Side-chain substitutions in a minibinder against a bacterial hemerythrin domain

The target was a bacterial hemerythrin domain-containing protein, and the binder a helical minibinder of 66 residues. Computed structures and rankings, not laboratory measurements, underlie every contact and outcome described here.

Target sequence: MNAIELLTSDHEKVAKIFEKLGSTTERSAKTREELFTKLKQELDTHTHLEETIFYPALKENKLTHDMVLEAYEEHHVAKFLLNELEDMEKNREEWKAKLTVLQEAIEHHVEEEEGDLFVKTRKVLDKATLDSLGEQMQDEKLRYTAALPKQPVLS

Starting binder sequence: QKMTAKEEMAEEIAEFKKKLESLKDKISPDDYAAFMSILDELDKMGSASPAIRFVFEKIKELVDKQ

Co-folded model of the target and the binder:
């Protein structure tokens, strides 16, 4: 799986989680908690791979430089919203109103990447480089996911 | 006389917060709390980046749907 295929697959997983979250109500607080935990893990892992492996490969190229800088800013905003949502009680509609803003920000970010940045990436990186970045990101995903804080498993 | 992009953004956010306060009785308390909280954080960031502009404009759109 090359770098772009891996990142596109992550975007699809995130979209499915948002779809499930959108159908929840305040009476579904446990479901909201479970889905949000998955969402945050997917987004934290995804942004980590982009910031440490994918974007650095593109940051110094004239064609992709400005879009990479903007993508870092979009990640900063998304991380702020994720942290706010994590700290809130999920049995409130205020939580879902903030989730809607996060979803809109993420959808905008994904549209910019898939519609423009990835197109430009294929112009500046060859197949061998995309395959190599994909391998690096897959290896880092396994390492990063194993290192993430886990919920305690209680007896 | 001449304002920076950051100063213009801060002024737009402040003006919209006043509009949102005037609509407090016409929108849900949950939407009011969520949007006001996000607007406060955008103001603290003190940036005029396209990412922040997008979130600000989206909040305005969501309020207009009320």
């Amino acid at each position: 799986m090359n770098a772009i295929e891996l990142l596109t697959s992550d975007h699809e997983k995130v979209a499915k989680i948002f779809e499930k979250l959108g159908s929840t109500t305040e009476r579904s607080a446990k479901t909201r908690e479970e889905l949000f935990t998955k969402l945050k893990q997917e987004l934290d892992t995804h942004t980590h791979l982009e910031e440490t492996i994918f974007y650095p490969a593109l940051k110094e190229n004239k064609l992709t430089h400005d879009m990479v800088l903007e993508a870092y800013e979009e990640h900063h905003v998304a991380k702020f919203l994720l942290n706010e949502l994590e700290d809130m009680e999920k049995n409130r509609e205020e939580w879902k109103a903030k989730l809607t803003v996060l979803q809109e920000a993420i959808e905008h970010h994904v549209e910019e990447e898939e519609g423009d940045l990835f197109v430009k990436t294929r112009k500046v990186l060859d197949k061998a480089t995309l395959d190599s970045l994909g391998e690096q990101m897959q290896d880092e995903k396994l390492r990063y996911t194993a290192a993430l804080p886990k919920q305690p498993v209680l007896s | 006389q001449k304002m920076t992009a950051k100063e213009e953004m801060a002024e737009e956010i402040a003006e919209f917060k006043k509009k949102l306060e005037s609509l407090k009785d016409k929108i849900s308390p949950d939407d009011y709390a969520a949007f006001m909280s996000i607007l406060d954080e955008l103001d603290k960031m003190g940036s005029a980046s396209p990412a922040i502009r997008f979130v600000f404009e989206k909040i305005k759109e969501l309020v207009d749907k009320q």

The site lay on the target's helices, where a nonpolar patch (Val77, Phe80, Leu81, Ala97 and Val101) was bordered by glutamates, Lys98 and His108. The starting binder covered it with its second and third helices. A script chose the substitutions, and each design was built on and compared with the running best, initially the starting binder.

1. F54W with K58M was predicted to diminish binding greatly. In the binder's third helix, Trp54 met the same target residues as the phenylalanine had: Glu104, Ala105 and His108. Met58 lay against target Val101 and Glu104, but could not form the lysine's salt bridge to Glu104. The backbone hydrogen bond from binder Ala51 to target Glu70 also disappeared. Lost charge pairing or the bulkier ring could have been responsible, and neither substitution was kept.

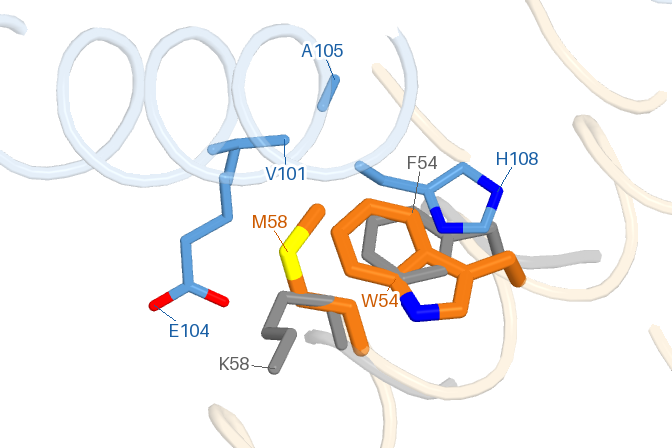
F54W and K58M near target Val101, Glu104, Ala105 and His108, with old side chains in gray, new ones in orange and target residues in blue. Here and below, any dashes link polar atoms that lie close in one sampled model; a bond that most other predictions lack is treated as absent in the text.

2. With S37P and I59L, predicted affinity increased. In the second helix, Pro37 gave up the serine's hydrogen bond to target Lys98 and only grazed the surface. In the third, Leu59 settled against target Val101, which the isoleucine had scarcely reached, while binder Phe35 gained contact with target Ala97. Better nonpolar packing plausibly outweighed the lost bond, although the two substitutions were not separated. Both were carried forward in the new running best.

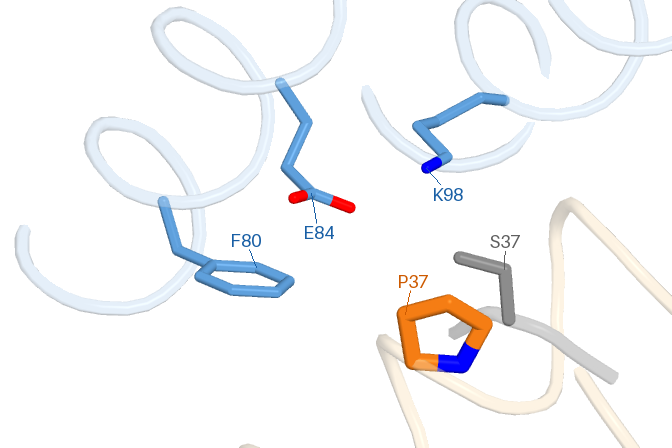
S37P beside target Phe80, Glu84 and Lys98.

3. The design carrying A51L and F54M ranked lower. Binder Ala51 had sat against target Glu70 and Glu74, with a backbone hydrogen bond to Glu70. Leucine lost that bond and reached toward target Val77, Ala105 and His108, while Met54 lacked the phenylalanine's contact with His108. The longer side chain may have shifted the start of the third helix, or a flexible methionine may have replaced the flat ring poorly. Both were discarded.

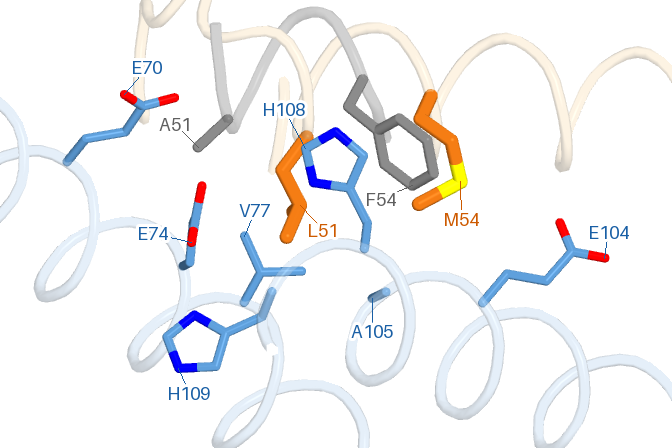
A51L and F54M among target Glu70, Glu74, Val77, Glu104, Ala105 and His108.

4. A33H and E41G left predicted affinity about the same. In the second helix, His33 made weaker contact with target Glu94 than alanine had. Gly41 lost the glutamate's hydrogen bond to target His76 and most of its contact with Phe80, but binder Met45 now rested on that ring. This rearrangement may have compensated, or the glutamate may have contributed little. The running best was unchanged.

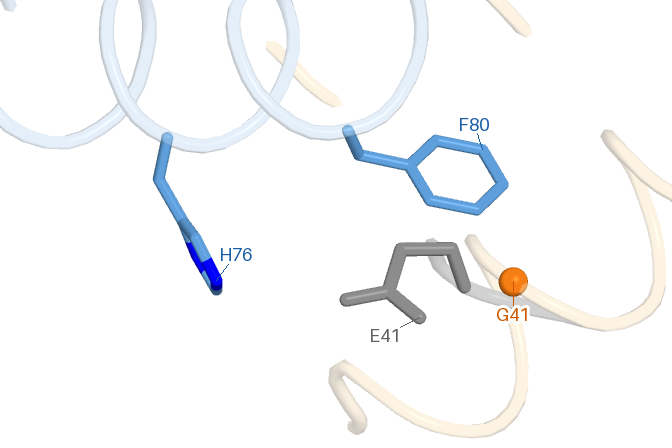
E41G beside target His76 and Phe80.

5. Predicted affinity fell sharply with D30W and A34R, and the binder could no longer be placed reliably. Its Asp30 had lain against target Glu93 and Glu94, and its Ala34 had nestled among target Glu94, Ala97 and Lys98. Two much larger side chains may have prevented this part of the second helix from approaching closely, and the pair was dropped.

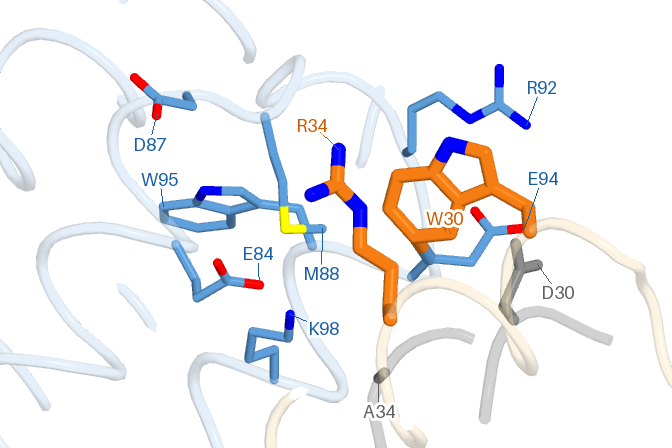
A34R and D30W with target residues including Glu84, Arg92, Glu94 and Lys98.

6. Combining A51K with L59S ranked far lower. Binder Lys51 formed a salt bridge with target Glu74, but lacked the alanine's backbone hydrogen bond to Glu70. Ser59, small and polar, made only glancing contact with target Val101, which leucine had covered. The new charge pair apparently could not make up for these losses, so neither substitution was retained.

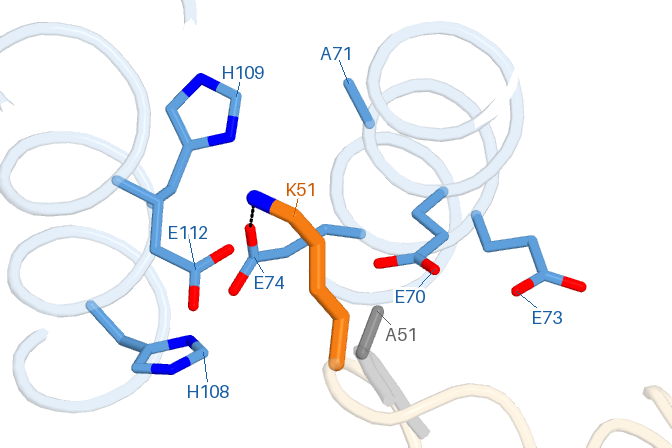
A51K near target Glu70, Glu73, Glu74 and His108.

7. D30N together with E41Y was predicted to diminish binding. Binder Asn30 removed a negative charge beside target Glu94 and hydrogen-bonded to Glu93. Tyr41 preserved the hydrogen bond to target His76 and spread across His76, Val77 and Phe80. These changes looked favorable, but binder Met45 and Val55 both lost contact with target Val77, so the ring may have displaced existing packing as much as added to it. The pair was set aside.

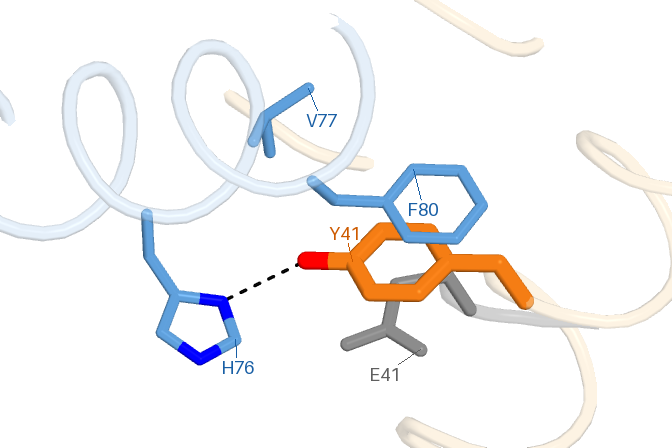
E41Y against target His76, Val77 and Phe80.

8. L42E and L59K caused a large decrease in predicted affinity, leaving no trustworthy model of the complex. Binder Leu42 had lightly brushed target Val77, and Leu59 had rested on target Val101. Burying charges against these valines would probably cost hydration with little in return, and the substitutions might also have disturbed the binder's own core. Neither was carried forward.

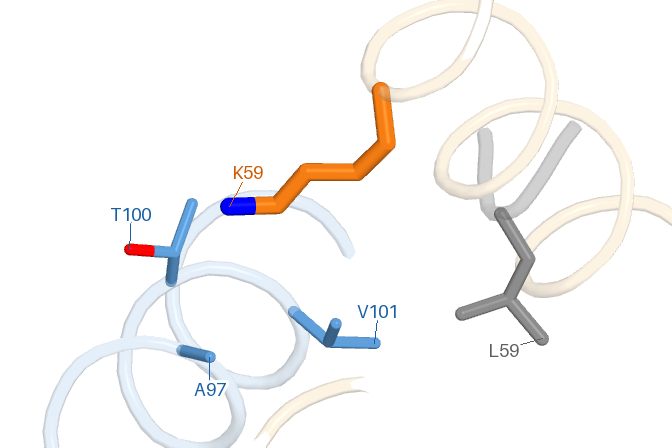
L59K, laid onto the earlier design's pose, near target Ala97, Thr100 and Val101.

9. A lower rank followed D30T and I52V. Binder Thr30 stayed against target Glu93 and Glu94 without the aspartate's like-charge repulsion. In the third helix, Val52 still skimmed target Glu73 but lost the isoleucine's faint contact with Val77. These small differences did not explain the decline, and the running best stood.

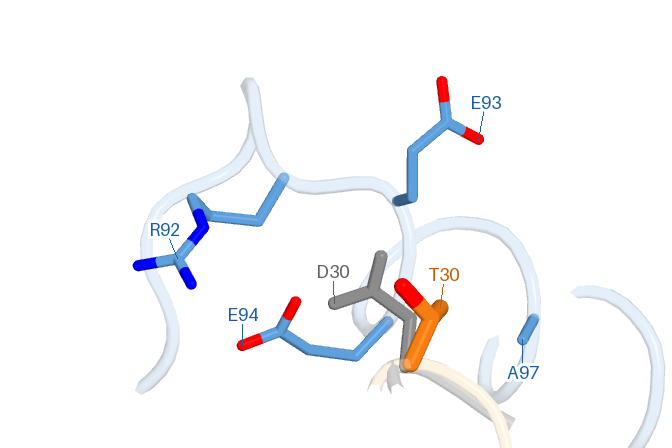
D30T near target Arg92, Glu93, Glu94 and Ala97.

10. The design with I38V and M45A ranked far lower and had no dependable binding geometry. Along the binder's second helix, Ile38 had reached target Leu81 and Val101, and Met45 had covered target Glu73, His76 and Val77. Shortening both side chains presumably left gaps over the nonpolar center of the site. The longer residues were kept.

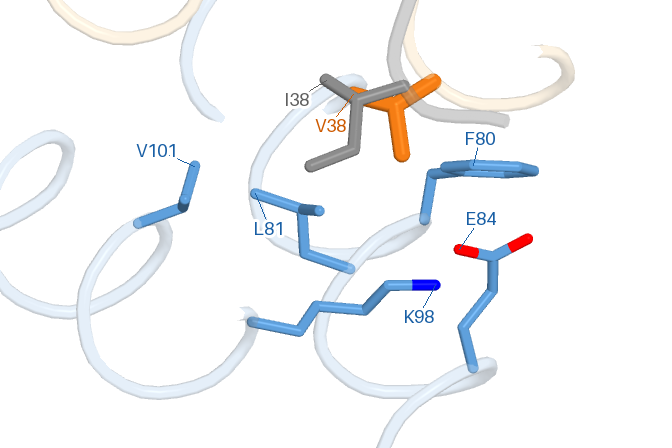
I38V amid target Phe80, Leu81, Glu84, Lys98 and Val101.

11. E41F with I52V was predicted to boost binding. Binder Phe41 exchanged the glutamate's hydrogen bond to target His76 for packing across His76, Val77 and Phe80, a surface suited to a nonpolar ring. Binder Met45 kept its contact with target Val77, unlike in design 7, while Val52 remained peripheral. Because I52V had also appeared in the lower-ranked design 9, phenylalanine seemed the likelier source of the gain, though it was never tested alone. This design became the running best, with both substitutions.

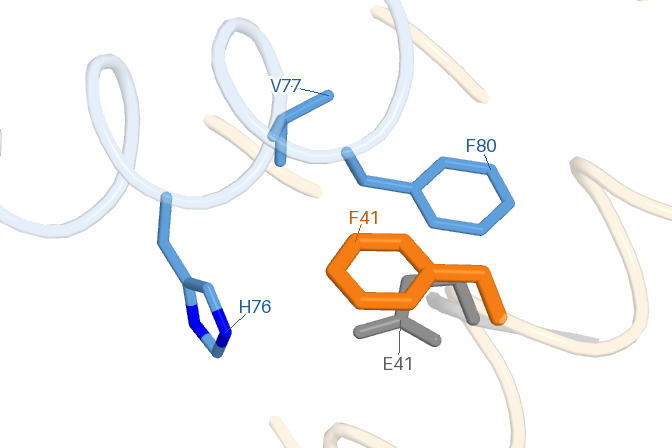
E41F against target His76, Val77 and Phe80.

12. Predicted affinity decreased steeply with A33P and F41Y. Binder Pro33 met target Glu94 much as alanine had. Tyr41 hydrogen-bonded to target His76, but both it and binder Met45 ceased to pack against that histidine. The hydroxyl may have repositioned the ring, or another proline may have distorted the second helix. Both substitutions were rejected.

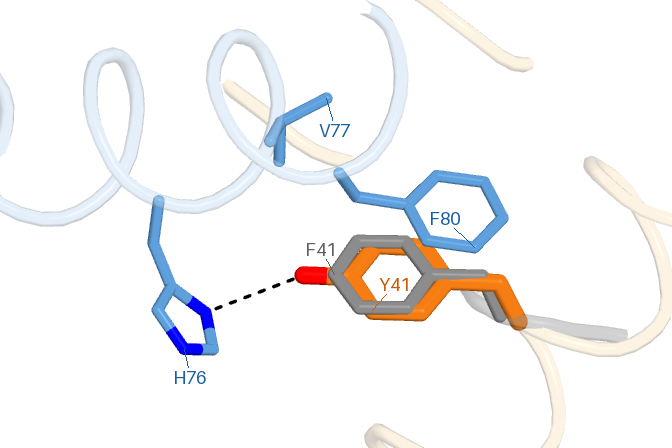
F41Y beside target His76, Val77 and Phe80.

13. Introducing D30K and F41H lowered the ranking. Binder Lys30 lay against target Glu93 and Glu94, as aspartate had, and formed no salt bridge despite its opposite charge. His41 hydrogen-bonded to target His76 and still met Phe80, but lost the packing on His76 and Val77. The smaller, more polar ring probably covered this patch less well, and the running best remained.

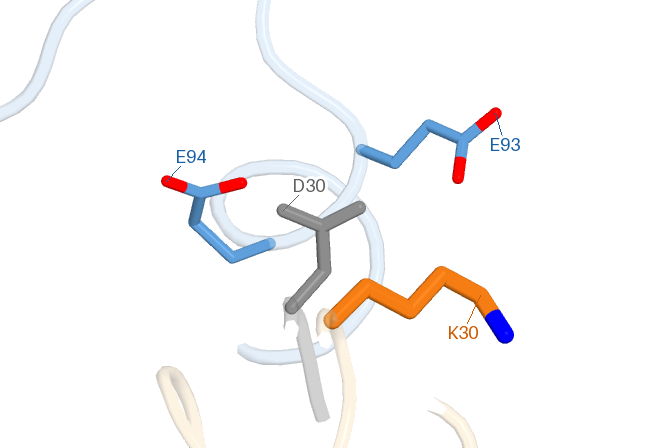
D30K beside target Glu93 and Glu94.

14. A34V and F41L were predicted to diminish binding severely, and no convincing complex emerged. A branched valine at binder position 34 may have crowded target Glu94, Ala97 and Lys98, consistent with the result for arginine in design 5. Leucine at binder position 41 also lacked the flat face that had spanned target His76, Val77 and Phe80. Neither was adopted.

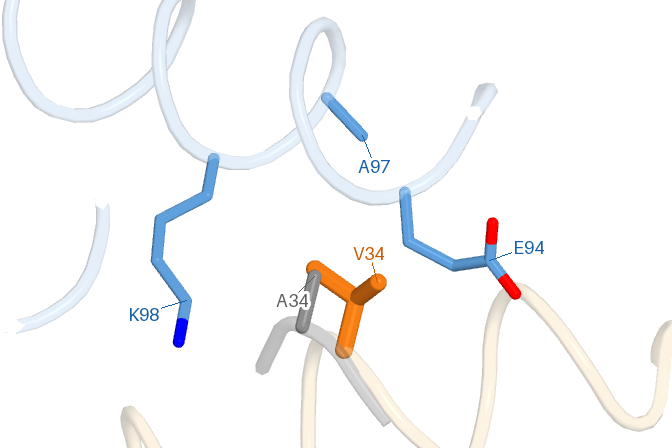
A34V among target Glu94, Ala97 and Lys98.

15. With A33R and F35W, the design ranked far lower. Binder Arg33 added a salt bridge to target Glu94, which alanine had simply rested against, but brought its positive charge near target Arg92. Trp35 only grazed target Ala97 and Val101, where phenylalanine had fitted closely. Repulsion or a poorly seated ring may have outweighed the salt bridge, and both were discarded.

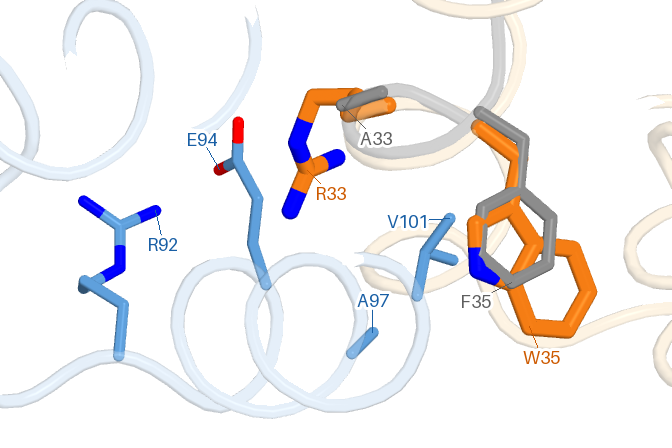
A33R and F35W near target Arg92, Glu94, Ala97 and Val101.

16. P37I and I38V produced a large drop in predicted affinity, with the binder's position left uncertain. Its Pro37 had only skimmed target Phe80, Glu84 and Lys98, so isoleucine may have been too bulky there. Val38 again shortened the binder side chain that reached target Leu81 and Val101. The resemblance to design 10 pointed to Ile38 as important, though both designs carried a second substitution. The pair was not kept.

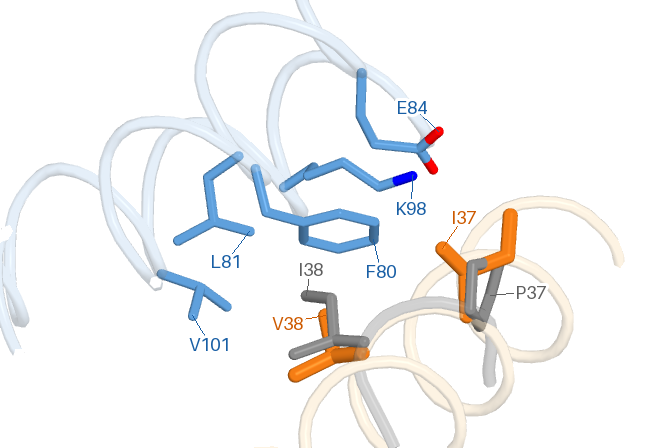
I38V and P37I, laid onto the earlier design's pose, near target Phe80, Leu81, Glu84, Lys98 and Val101.

The best design overall was design 11, which carried S37P, E41F, I52V and I59L. It ranked far higher than the starting binder, and its interface was predicted with confidence.

Final binder sequence: QKMTAKEEMAEEIAEFKKKLESLKDKISPDDYAAFMPILDFLDKMGSASPAVRFVFEKLKELVDKQ

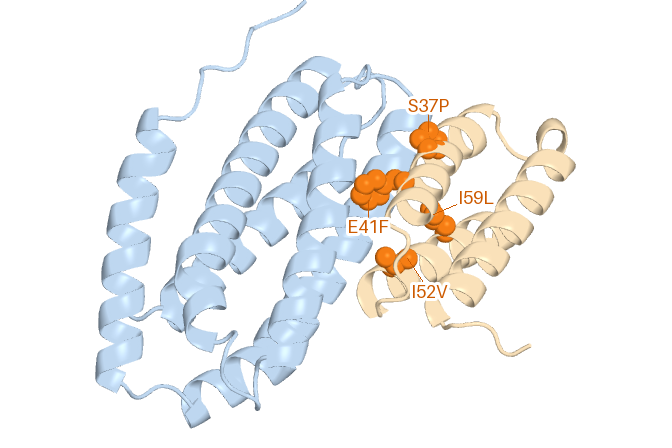
The final complex, with the target in pale blue, the binder in pale orange and side chains that differ from the start as orange spheres.

Since substitutions came in pairs, the preferences at single positions remained inferences. The predictions chiefly favored well-fitted nonpolar side chains on the binder: Phe41 and Met45 over target His76 and Val77, with Phe41 extending to Phe80; Ile38 against target Leu81 and Val101; and Phe35 and Leu59 against target Val101. Toward the edges, they favored small binder residues at Ala34 and Ala51, with Phe54 against target His108 and Lys58 paired with target Glu104. Binder Ser47 and Ser49 supplied hydrogen bonds to target Glu73, and no design that replaced binder Asp30 ranked higher, despite its acidic surroundings.

The predictions argued against shortening the central side chains at binder positions 38 and 45, placing polar or charged groups against the target's valines, enlarging binder positions 34 and 51, and swapping Phe35 or Phe54 for tryptophan. They also gave no support to adding a hydrogen bond or salt bridge at the expense of close nonpolar packing.